# Designing a minibinder against YybR

A proline sits in a loop of YybR, a putative helix-turn-helix transcriptional regulator, offering a small nonpolar ring in otherwise highly charged surroundings. This loop and the neighbouring helices and strands form the site for a 93-residue minibinder. Nothing here has been tested at the bench: the structures and all effects on binding are a model's predictions.

Target sequence: MTVAETKVKAAREREEACLTPCPIERGMRIIGGKWKGSILWHLQDGPMRFNELTRQLGGASKKMVDQRLKEMEQQGLVSRHVLSTRPIAVAYEITEFGRSSLAVLDQLRAWAEQHQL

Starting binder sequence: MRADELARYTLRGFSERMVRMARSKNGVKNFKTWFEIVIARRRSPAIRRKLRELLREVLRKIAEEPRNPEWLEELFESVGREILRVLLEEEEQ

Computed backbone of the complex, before any changes:
């Protein structure tokens, strides 16, 4: 079991202890919410520097993107890479677990477009 | 990237992934960032300098022939071999 798989299992167990939701609700706690899907989409073709990722997201503040990326790192969806410390520069890379969610997100996108949501 | 990790990939498998990356919408930026991650993980300043020089040369060559997939594949096969050579040099230090 990988570190990312272990982190995801632990996160699911904590949520299940507080709630008894079905698998769909458990999945949405991981990949749902504002910006997560868009972040994963922008990382599917390779890693990206934090500032470039924020620019691509349009309408998201650096603070919001930073908070979302920290959550996603905790959940095992992305990896954080320090490129330099003076000045500080970081990049993010989608994990294999994060990549596994892209097919689900693409189907959600298609359904949403089909129904003009 | 570790030398053993690169050795697990065929030269063709590595170059195919890099070509797909370089040809996508933001692919040159993604490739550059991937290479910067490889550089940042080196302990040796001399090795980091060698890899930065390689990155600069590769980016210049990509700009010259960005849409020729056969040329890009040959480029990335040679880049993969050169990265491996440089990483092995670091292990000897």
């Amino acid at each position: 079991m990988t570190v990312a798989e272990t982190k995801v299992k632990a996160a699911r167990e904590r949520e299940e202890a507080c709630l008894t939701p079905c698998p769909i609700e458990r999945g949405m706690r991981i990949i749902g919410g504002k910006w997560k899907g868009s972040i994963l989409w922008h990382l599917q073709d390779g890693p990206m520097r934090f500032n470039e990722l924020t620019r691509q997201l349009g309408g998201a503040s650096k603070k919001m993107v930073d908070q979302r990326l920290k959550e996603m790192e905790q959940q095992g969806l992305v990896s954080r890479h320090v490129l330099s410390t003076r000045p500080i520069a970081v990049a993010y890379e989608i994990t294999e677990f994060g990549r596994s969610s892209l097919a689900v997100l693409d189907q959600l996108r298609a359904w949403a477009e089909q129904h003009q949501l | 990237m570790r030398a053993d990790e690169l050795a697990r990939y065929t030269l063709r498998g590595f170059s195919e992934r890099m070509v797909r990356m370089a040809r996508s919408k933001n692919g040159v930026k993604n490739f550059k960032t991937w290479f910067e991650i490889v550089i940042a993980r080196r302990r040796s300043p001399a090795i980091r300098r060698k890899l930065r020089e390689l990155l600069r040369e590769v980016l210049r060559k990509i700009a010259e022939e960005p849409r020729n997939p056969e040329w890009l594949e040959e480029l990335f096969e040679s880049v993969g071999r050169e990265i491996l050579r440089v990483l092995l040099e670091e292990e000897e230090q």

The proline is the target's Pro47. At the start, the binder's third helix lies across it with Thr33, Trp34 and Ile37, while binder Lys29 and Glu36 form salt bridges with target Glu52 and Arg49, respectively. All mutations are in the binder, and each variant is built on, and compared with, the best design so far.

## 1. Lys29Leu + Asn30Phe + Ile37Leu

These three mutations in helix 3 are expected to reduce affinity sharply. Leu29 still touches target Glu52 but cannot form a salt bridge. Phe30 lies against the target loop without asparagine's hydrogen bonds to the backbone of Gly46 and Pro47, while Leu37 keeps isoleucine's contacts and adds target Leu83. Binder Asn26 also loses its hydrogen bond to target Gln56. Lost polar bonds may be the cost, but no single mutation can be blamed.

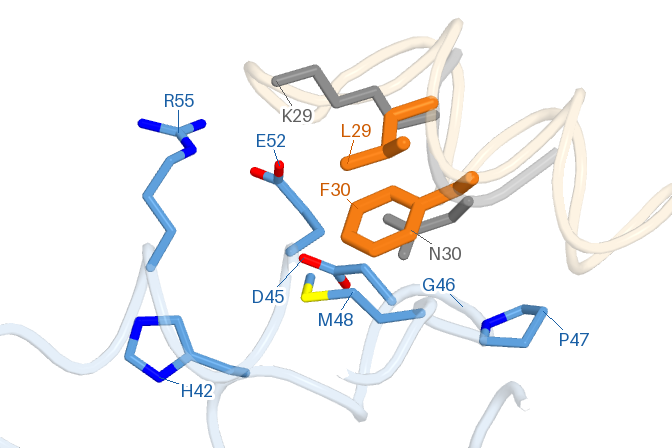
Asn30Phe and Lys29Leu near target Gly46, Pro47 and Glu52, with old side chains in gray, new ones in orange and target residues in blue. Throughout, dashed lines are the polar contacts of just the one model drawn; some don't hold up in repeat predictions, and the text doesn't count them.

## 2. Ile37Gln

This change is expected to hurt badly. Ile37 rests against target Pro47 and His81, and with glutamine there the binder cannot be placed reliably. A polar amide is probably a poor substitute for hydrocarbon against those rings.

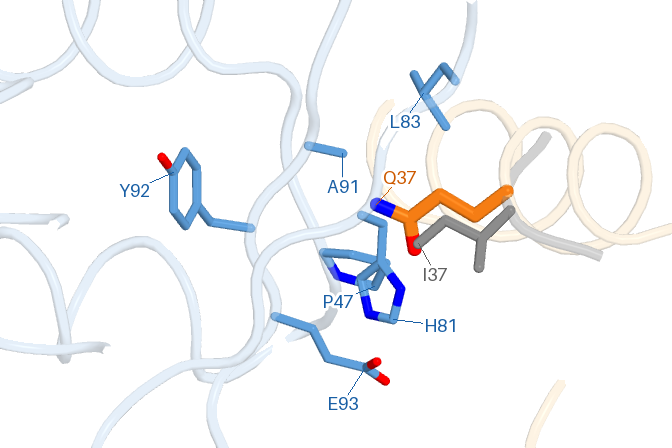
Ile37Gln, laid onto the earlier design's pose, near target Pro47, His81 and Leu83.

## 3. Ser24Asp + Glu36Asp + Ile37Met

A large loss of affinity is expected, and again the binding pose is uncertain. Asp24 would put a negative charge beside target Asp45, Asp36 shortens the partner of target Arg49, and Met37 replaces a branched side chain with a flexible one. Their effects cannot be separated here.

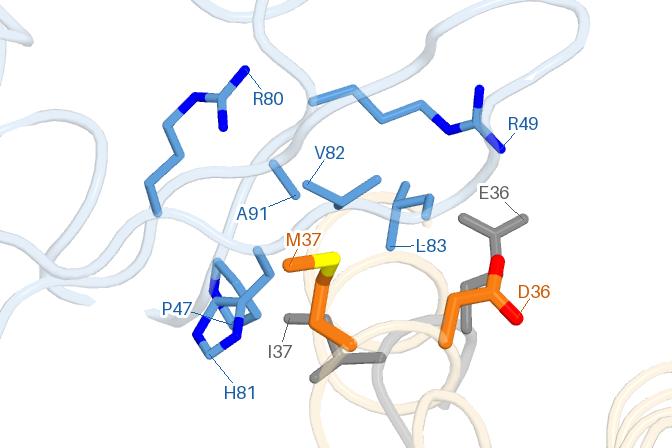
Ile37Met and Glu36Asp, laid onto the earlier design's pose, near target Pro47, Arg49 and His81.

## 4. Lys25Pro

Proline in this binder loop is expected to enhance affinity. Lys25 has no lasting contact, and Pro25 only grazes target Asp45. The gains appear elsewhere: binder Tyr9 meets target His81, Arg17 forms a salt bridge with target Glu93, and Arg20 lies against target Arg99, although Asn30 loses touch with target Asp45. Proline restricts the backbone, so it may settle the loop in a shape that brings helices 1 and 2 against the target. This variant becomes the best design so far.

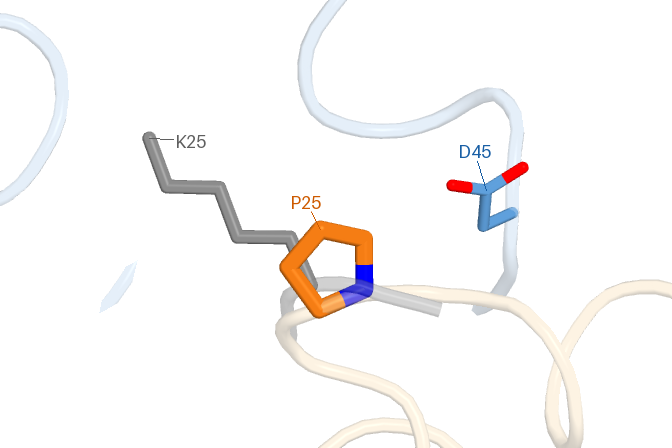
Lys25Pro beside target Asp45.

## 5. Glu36Tyr

Tyrosine here is expected to reduce affinity greatly. Glu36 pairs with target Arg49, and the variant has no dependable pose. A bulky neutral ring cannot reproduce that charge pairing, which is the likely problem.

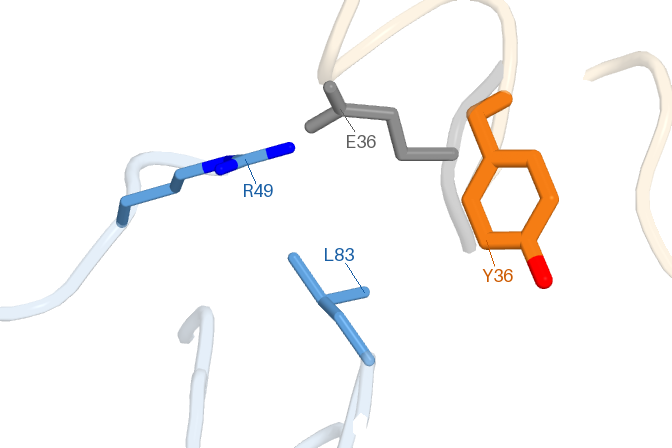
Glu36Tyr near target Arg49 and Leu83.

## 6. Lys29Glu + Arg42Met + Glu73Leu

Together these mutations are expected to help. Glu29 stays against target Glu52 but gives up lysine's salt bridge, while positions 42 and 73 have no steady target contact before or after. The contacts do not explain the gain. All three mutations are carried forward, joining Pro25 in the best design so far.

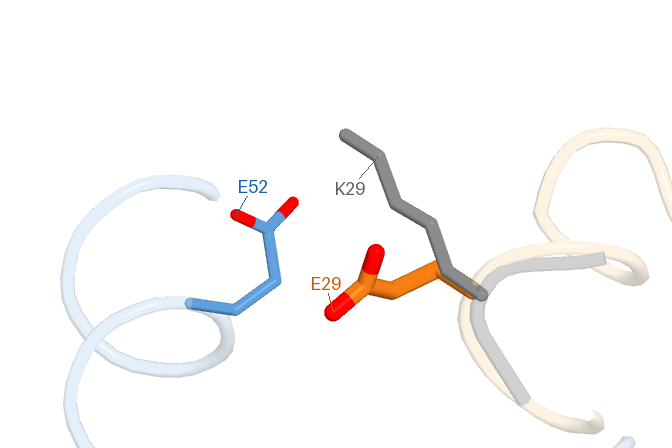
Lys29Glu beside target Glu52.

## 7. Trp71Phe

The smaller ring is expected to hurt. Neither residue at this helix 5 position contacts the target, yet binder Tyr9 loses target His81 and Arg20 loses target Arg99. Tryptophan may support the fold that positions those side chains.

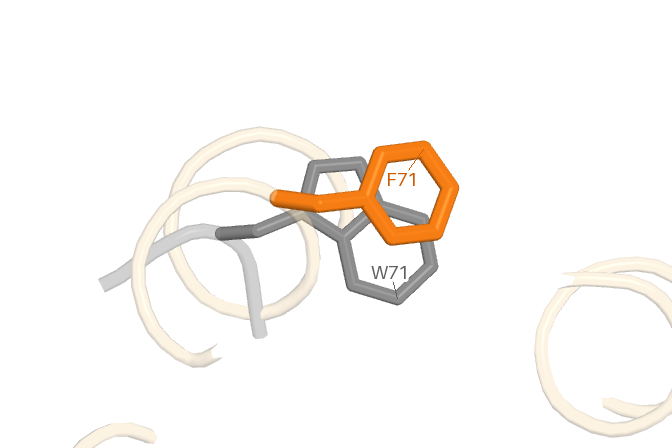
Trp71Phe, with no target residue close enough to be drawn.

## 8. Met21Ile + Asn26Arg + Glu77Arg

This combination is expected to reduce affinity steeply. Ile21 loses methionine's faint contact with target Asp45, Arg26 retains a hydrogen bond to target Gln56, and position 77 remains out of contact. Elsewhere, binder Ser24 loses its hydrogen bond to target Asp45, and Tyr9 and Arg20 part from target His81 and Arg99. Keeping one local bond does not guarantee keeping the surrounding interface.

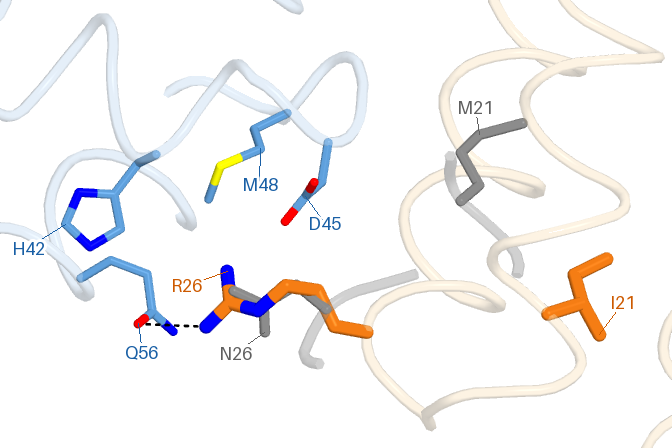
Asn26Arg and Met21Ile near target Asp45, Met48 and Gln56.

## 9. Ser24Gly

Removing this small side chain is expected to hurt a great deal. Ser24 touches and hydrogen-bonds to target Asp45, and glycine does neither. Binder Asn30 regains contact with that aspartate, but Tyr9 loses target His81 and Glu93, including a hydrogen bond to the latter. The serine hydroxyl probably anchors the loop, which glycine may also make floppier.

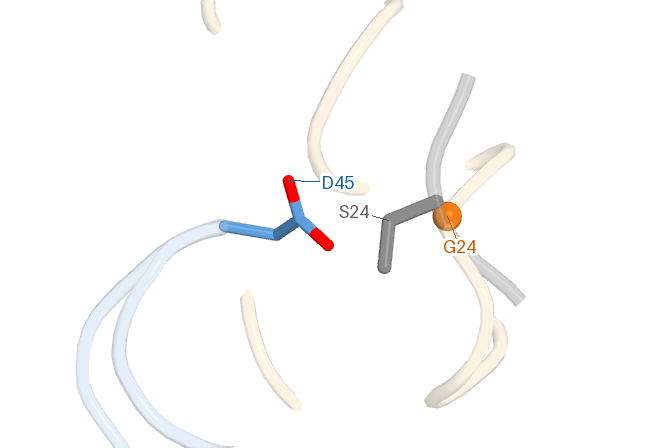
Ser24Gly beside target Asp45.

## 10. Arg20Asn

Asparagine at this helix 2 position is expected to reduce affinity. Arg20 lies against target Asp45 and Arg99, despite sharing the latter's charge. Asn20 loses target Arg99 and hydrogen-bonds to the backbone of target Asp45. Binder Arg17 turns to that backbone too, abandoning its salt bridge with target Glu93, while Tyr9 loses target His81 and Ile37 loses target Ala91. The new bonds apparently do not repay the lost contacts with the target's strands.

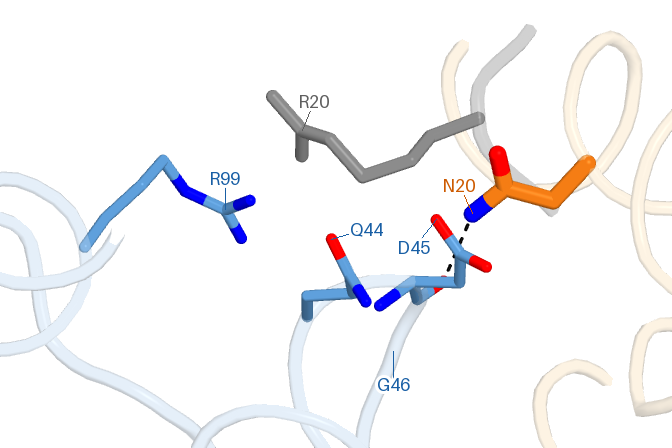
Arg20Asn near target Asp45 and Arg99.

## 11. Tyr9Glu + Arg20Ala + Glu36Arg

Here the mutations are expected to hurt severely. Glu9 and Ala20 lose the target contacts of the residues they replace. Arg36 still touches target Leu83 but faces target Arg49 with a like charge instead of a salt bridge. Binder Ile37 and Ala40 also lose target Ala91 and Leu83, respectively. Any of the three mutations could contribute.

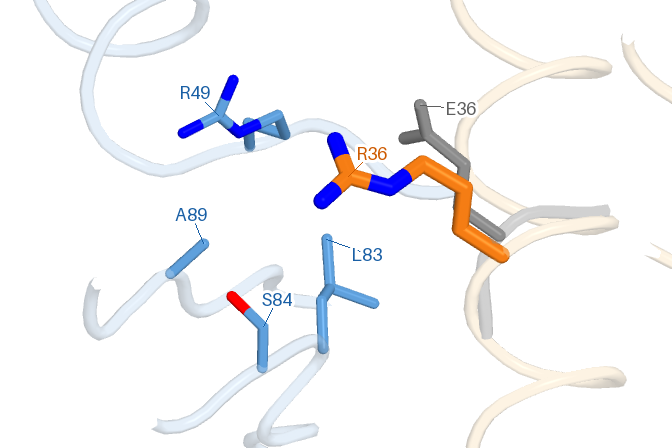
Glu36Arg near target Arg49 and Leu83.

## 12. Glu16Ala + Trp34Tyr + Glu65Gly

This set is expected to reduce affinity. Tyr34 rests on target Pro47 as tryptophan does, and positions 16 and 65 make no regular target contact in either form. The smaller ring may cover the proline less well, but the contacts leave the cause open.

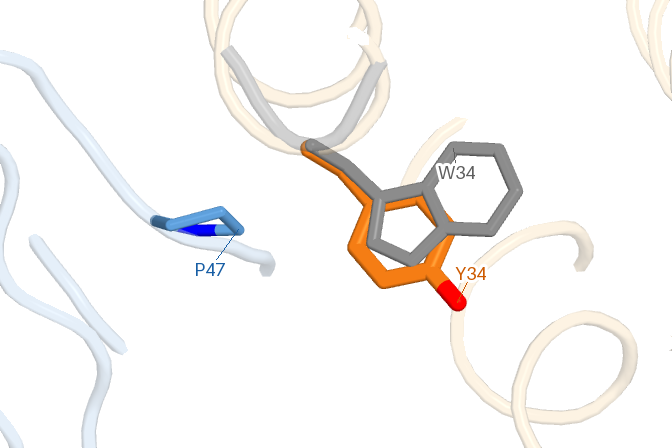
Trp34Tyr against target Pro47.

## 13. Pro25Asn + Asn30Met + Glu36Asp

These mutations are expected to leave affinity about unchanged. Asn25 drops proline's glancing contact with target Asp45. Met30 trades backbone hydrogen bonds for a broader fit along target Asp45, Gly46 and Met48, and binder Asn26 loses its bond to target Gln56. Asp36 keeps both the salt bridge to target Arg49 and the contact with target Leu83, so a shorter acid can serve there. Gains and losses may be cancelling, and the variant is not kept.

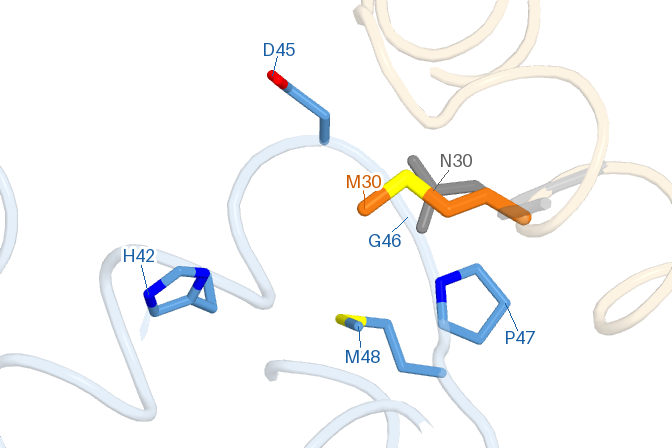
Asn30Met near target Asp45, Gly46 and Met48.

## 14. Arg20Leu + Ser24Gln + Asn26Gln

A major drop in affinity is expected. Leu20 keeps target Asp45 but loses target Arg99. Gln24 still hydrogen-bonds to target Asp45, though it no longer nestles against it, and Gln26 merely brushes target Gln56 and its neighbours. Binder Asn30 gains target Asp45, while Ile37 loses target Ala91. Longer side chains may fit this loop poorly, though the change at position 20 confounds that reading.

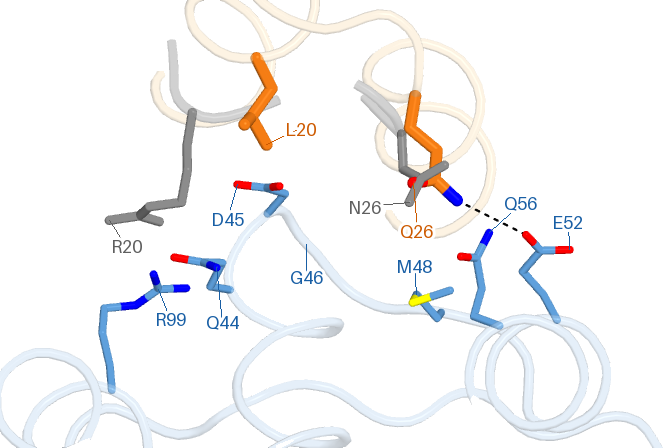
Arg20Leu and Asn26Gln near target Asp45, Gln56 and Arg99.

## 15. Arg17His + Arg20Met + Ser24Gly

This trio is expected to hurt heavily. His17 only skims the target loop, giving up arginine's salt bridge with target Glu93. Met20 touches target Asp45 but not Arg99, Gly24 loses its hold on that aspartate, and binder Ile37 loses target Ala91. Ser24Gly is very costly alone, so the result says little about the other two mutations.

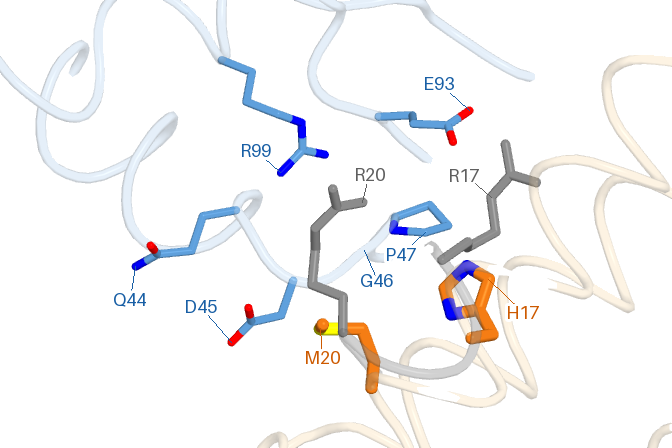
Arg20Met and Arg17His near target Asp45, Glu93 and Arg99.

## 16. Asn26Arg

On its own, this mutation is expected to reduce affinity sharply. Asparagine's hydrogen bond to target Gln56 gives way to fleeting contacts with target His42, Met48 and Gln56. As in variant 8, binder Ser24 loses its bond to target Asp45, and Tyr9 and Arg20 lose target His81 and Arg99. The long arginine probably disturbs how the loop sits, and could by itself account for that earlier result.

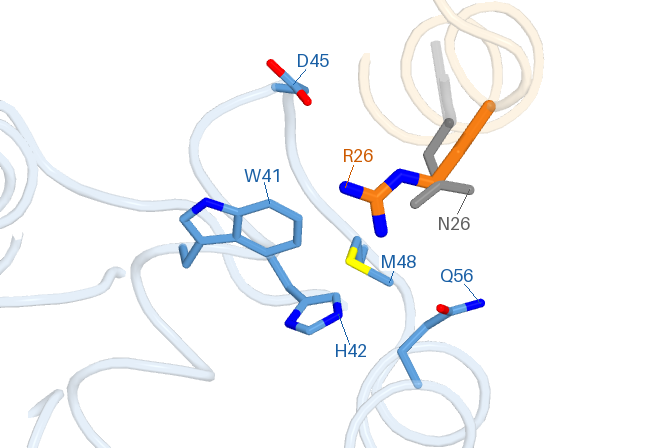
Asn26Arg near target His42, Met48 and Gln56.

## 17. Glu29Lys

Restoring the original lysine is expected to make little difference, although it recovers the salt bridge with target Glu52. That bridge evidently adds little, and the gain in variant 6 more likely comes from Arg42Met, Glu73Leu or both. Glu29 stays.

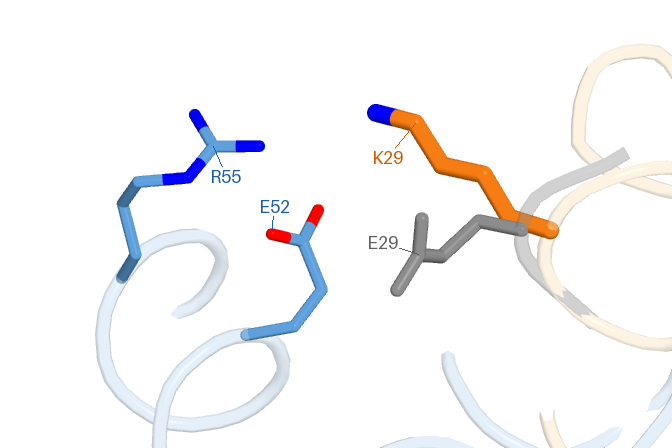
Glu29Lys near target Glu52 and Arg55.

## 18. Arg20Lys + Asn26Asp + Glu29Arg

These substitutions are expected to hurt greatly. Lys20 keeps the positive charge but only grazes target Gln44 and Asp45, and Asp26 loses the bond to target Gln56. Binder Ser24 lets go of target Asp45, and Tyr9 of target His81. Arg29 forms a salt bridge with target Glu52, which apparently cannot offset these losses.

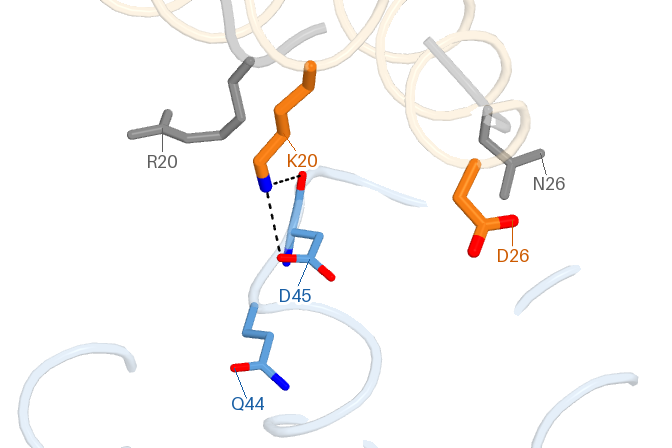
Arg20Lys and Asn26Asp, with the old binder laid onto the new pose, near target Gln44 and Asp45.

## 19. Arg20His

Histidine is expected to reduce affinity. It hydrogen-bonds to target Asp45 but does not reach target Arg99. As with asparagine, binder Arg17 moves from target Glu93 to the backbone of target Asp45, while Tyr9 and Ile37 lose target His81 and Ala91. The repeated pattern suggests that arginine's reach helps hold the binder in register.

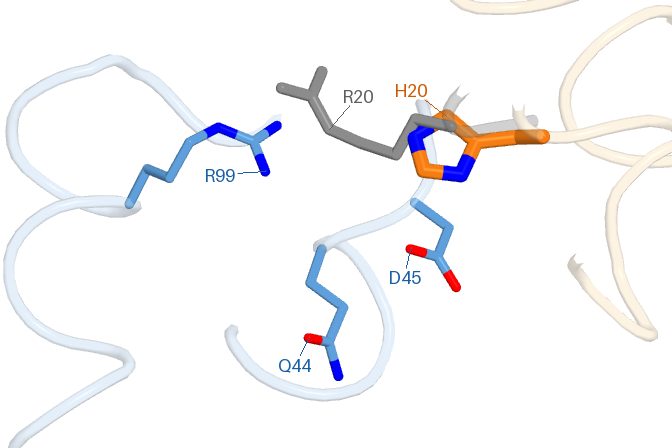
Arg20His near target Gln44, Asp45 and Arg99.

## The resulting design

The overall best is variant 6, which carries Lys25Pro + Lys29Glu + Arg42Met + Glu73Leu. It is expected to bind far more tightly than the starting design, and its interface is predicted with confidence.

Final binder sequence: MRADELARYTLRGFSERMVRMARSPNGVENFKTWFEIVIARMRSPAIRRKLRELLREVLRKIAEEPRNPEWLLELFESVGREILRVLLEEEEQ

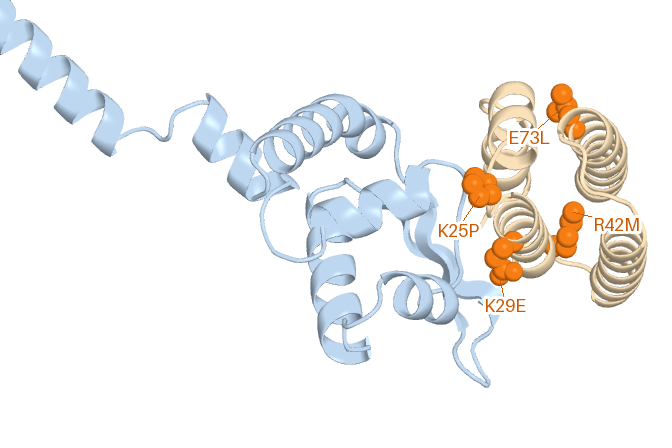
The final complex, with the target in pale blue, the binder in pale orange and side chains that differ from the start as orange spheres.

## What the target wants

The predictions favor a largely nonpolar face over target Pro47, made by binder Thr33, Trp34 and Ile37, with Ile37 and Ala40 extending to target Leu83. Beside it, they favor an acid at binder position 36 to pair with target Arg49. Binder Asn30 bonds to the target loop's backbone, although methionine is tolerated there in one combination.

In the binder's loop, the predictions favor short polar side chains: Ser24 for target Asp45 and Asn26 for target Gln56. Proline between them helps when introduced alone, probably through backbone shape. Farther out, they favor a long arginine at position 20, spanning target Asp45 and Arg99. Binder Arg17 and Tyr9 engage target Glu93, while Tyr9 and Arg41 meet target His81. Position 29 accepts either charge.

The changes to avoid are glutamine at 37, tyrosine or probably a positive charge at 36, glycine at 24, arginine at 26 and shorter side chains at 20. Even away from the interface, the predictions favor keeping Trp71, along with the Met42 and Leu73 pair.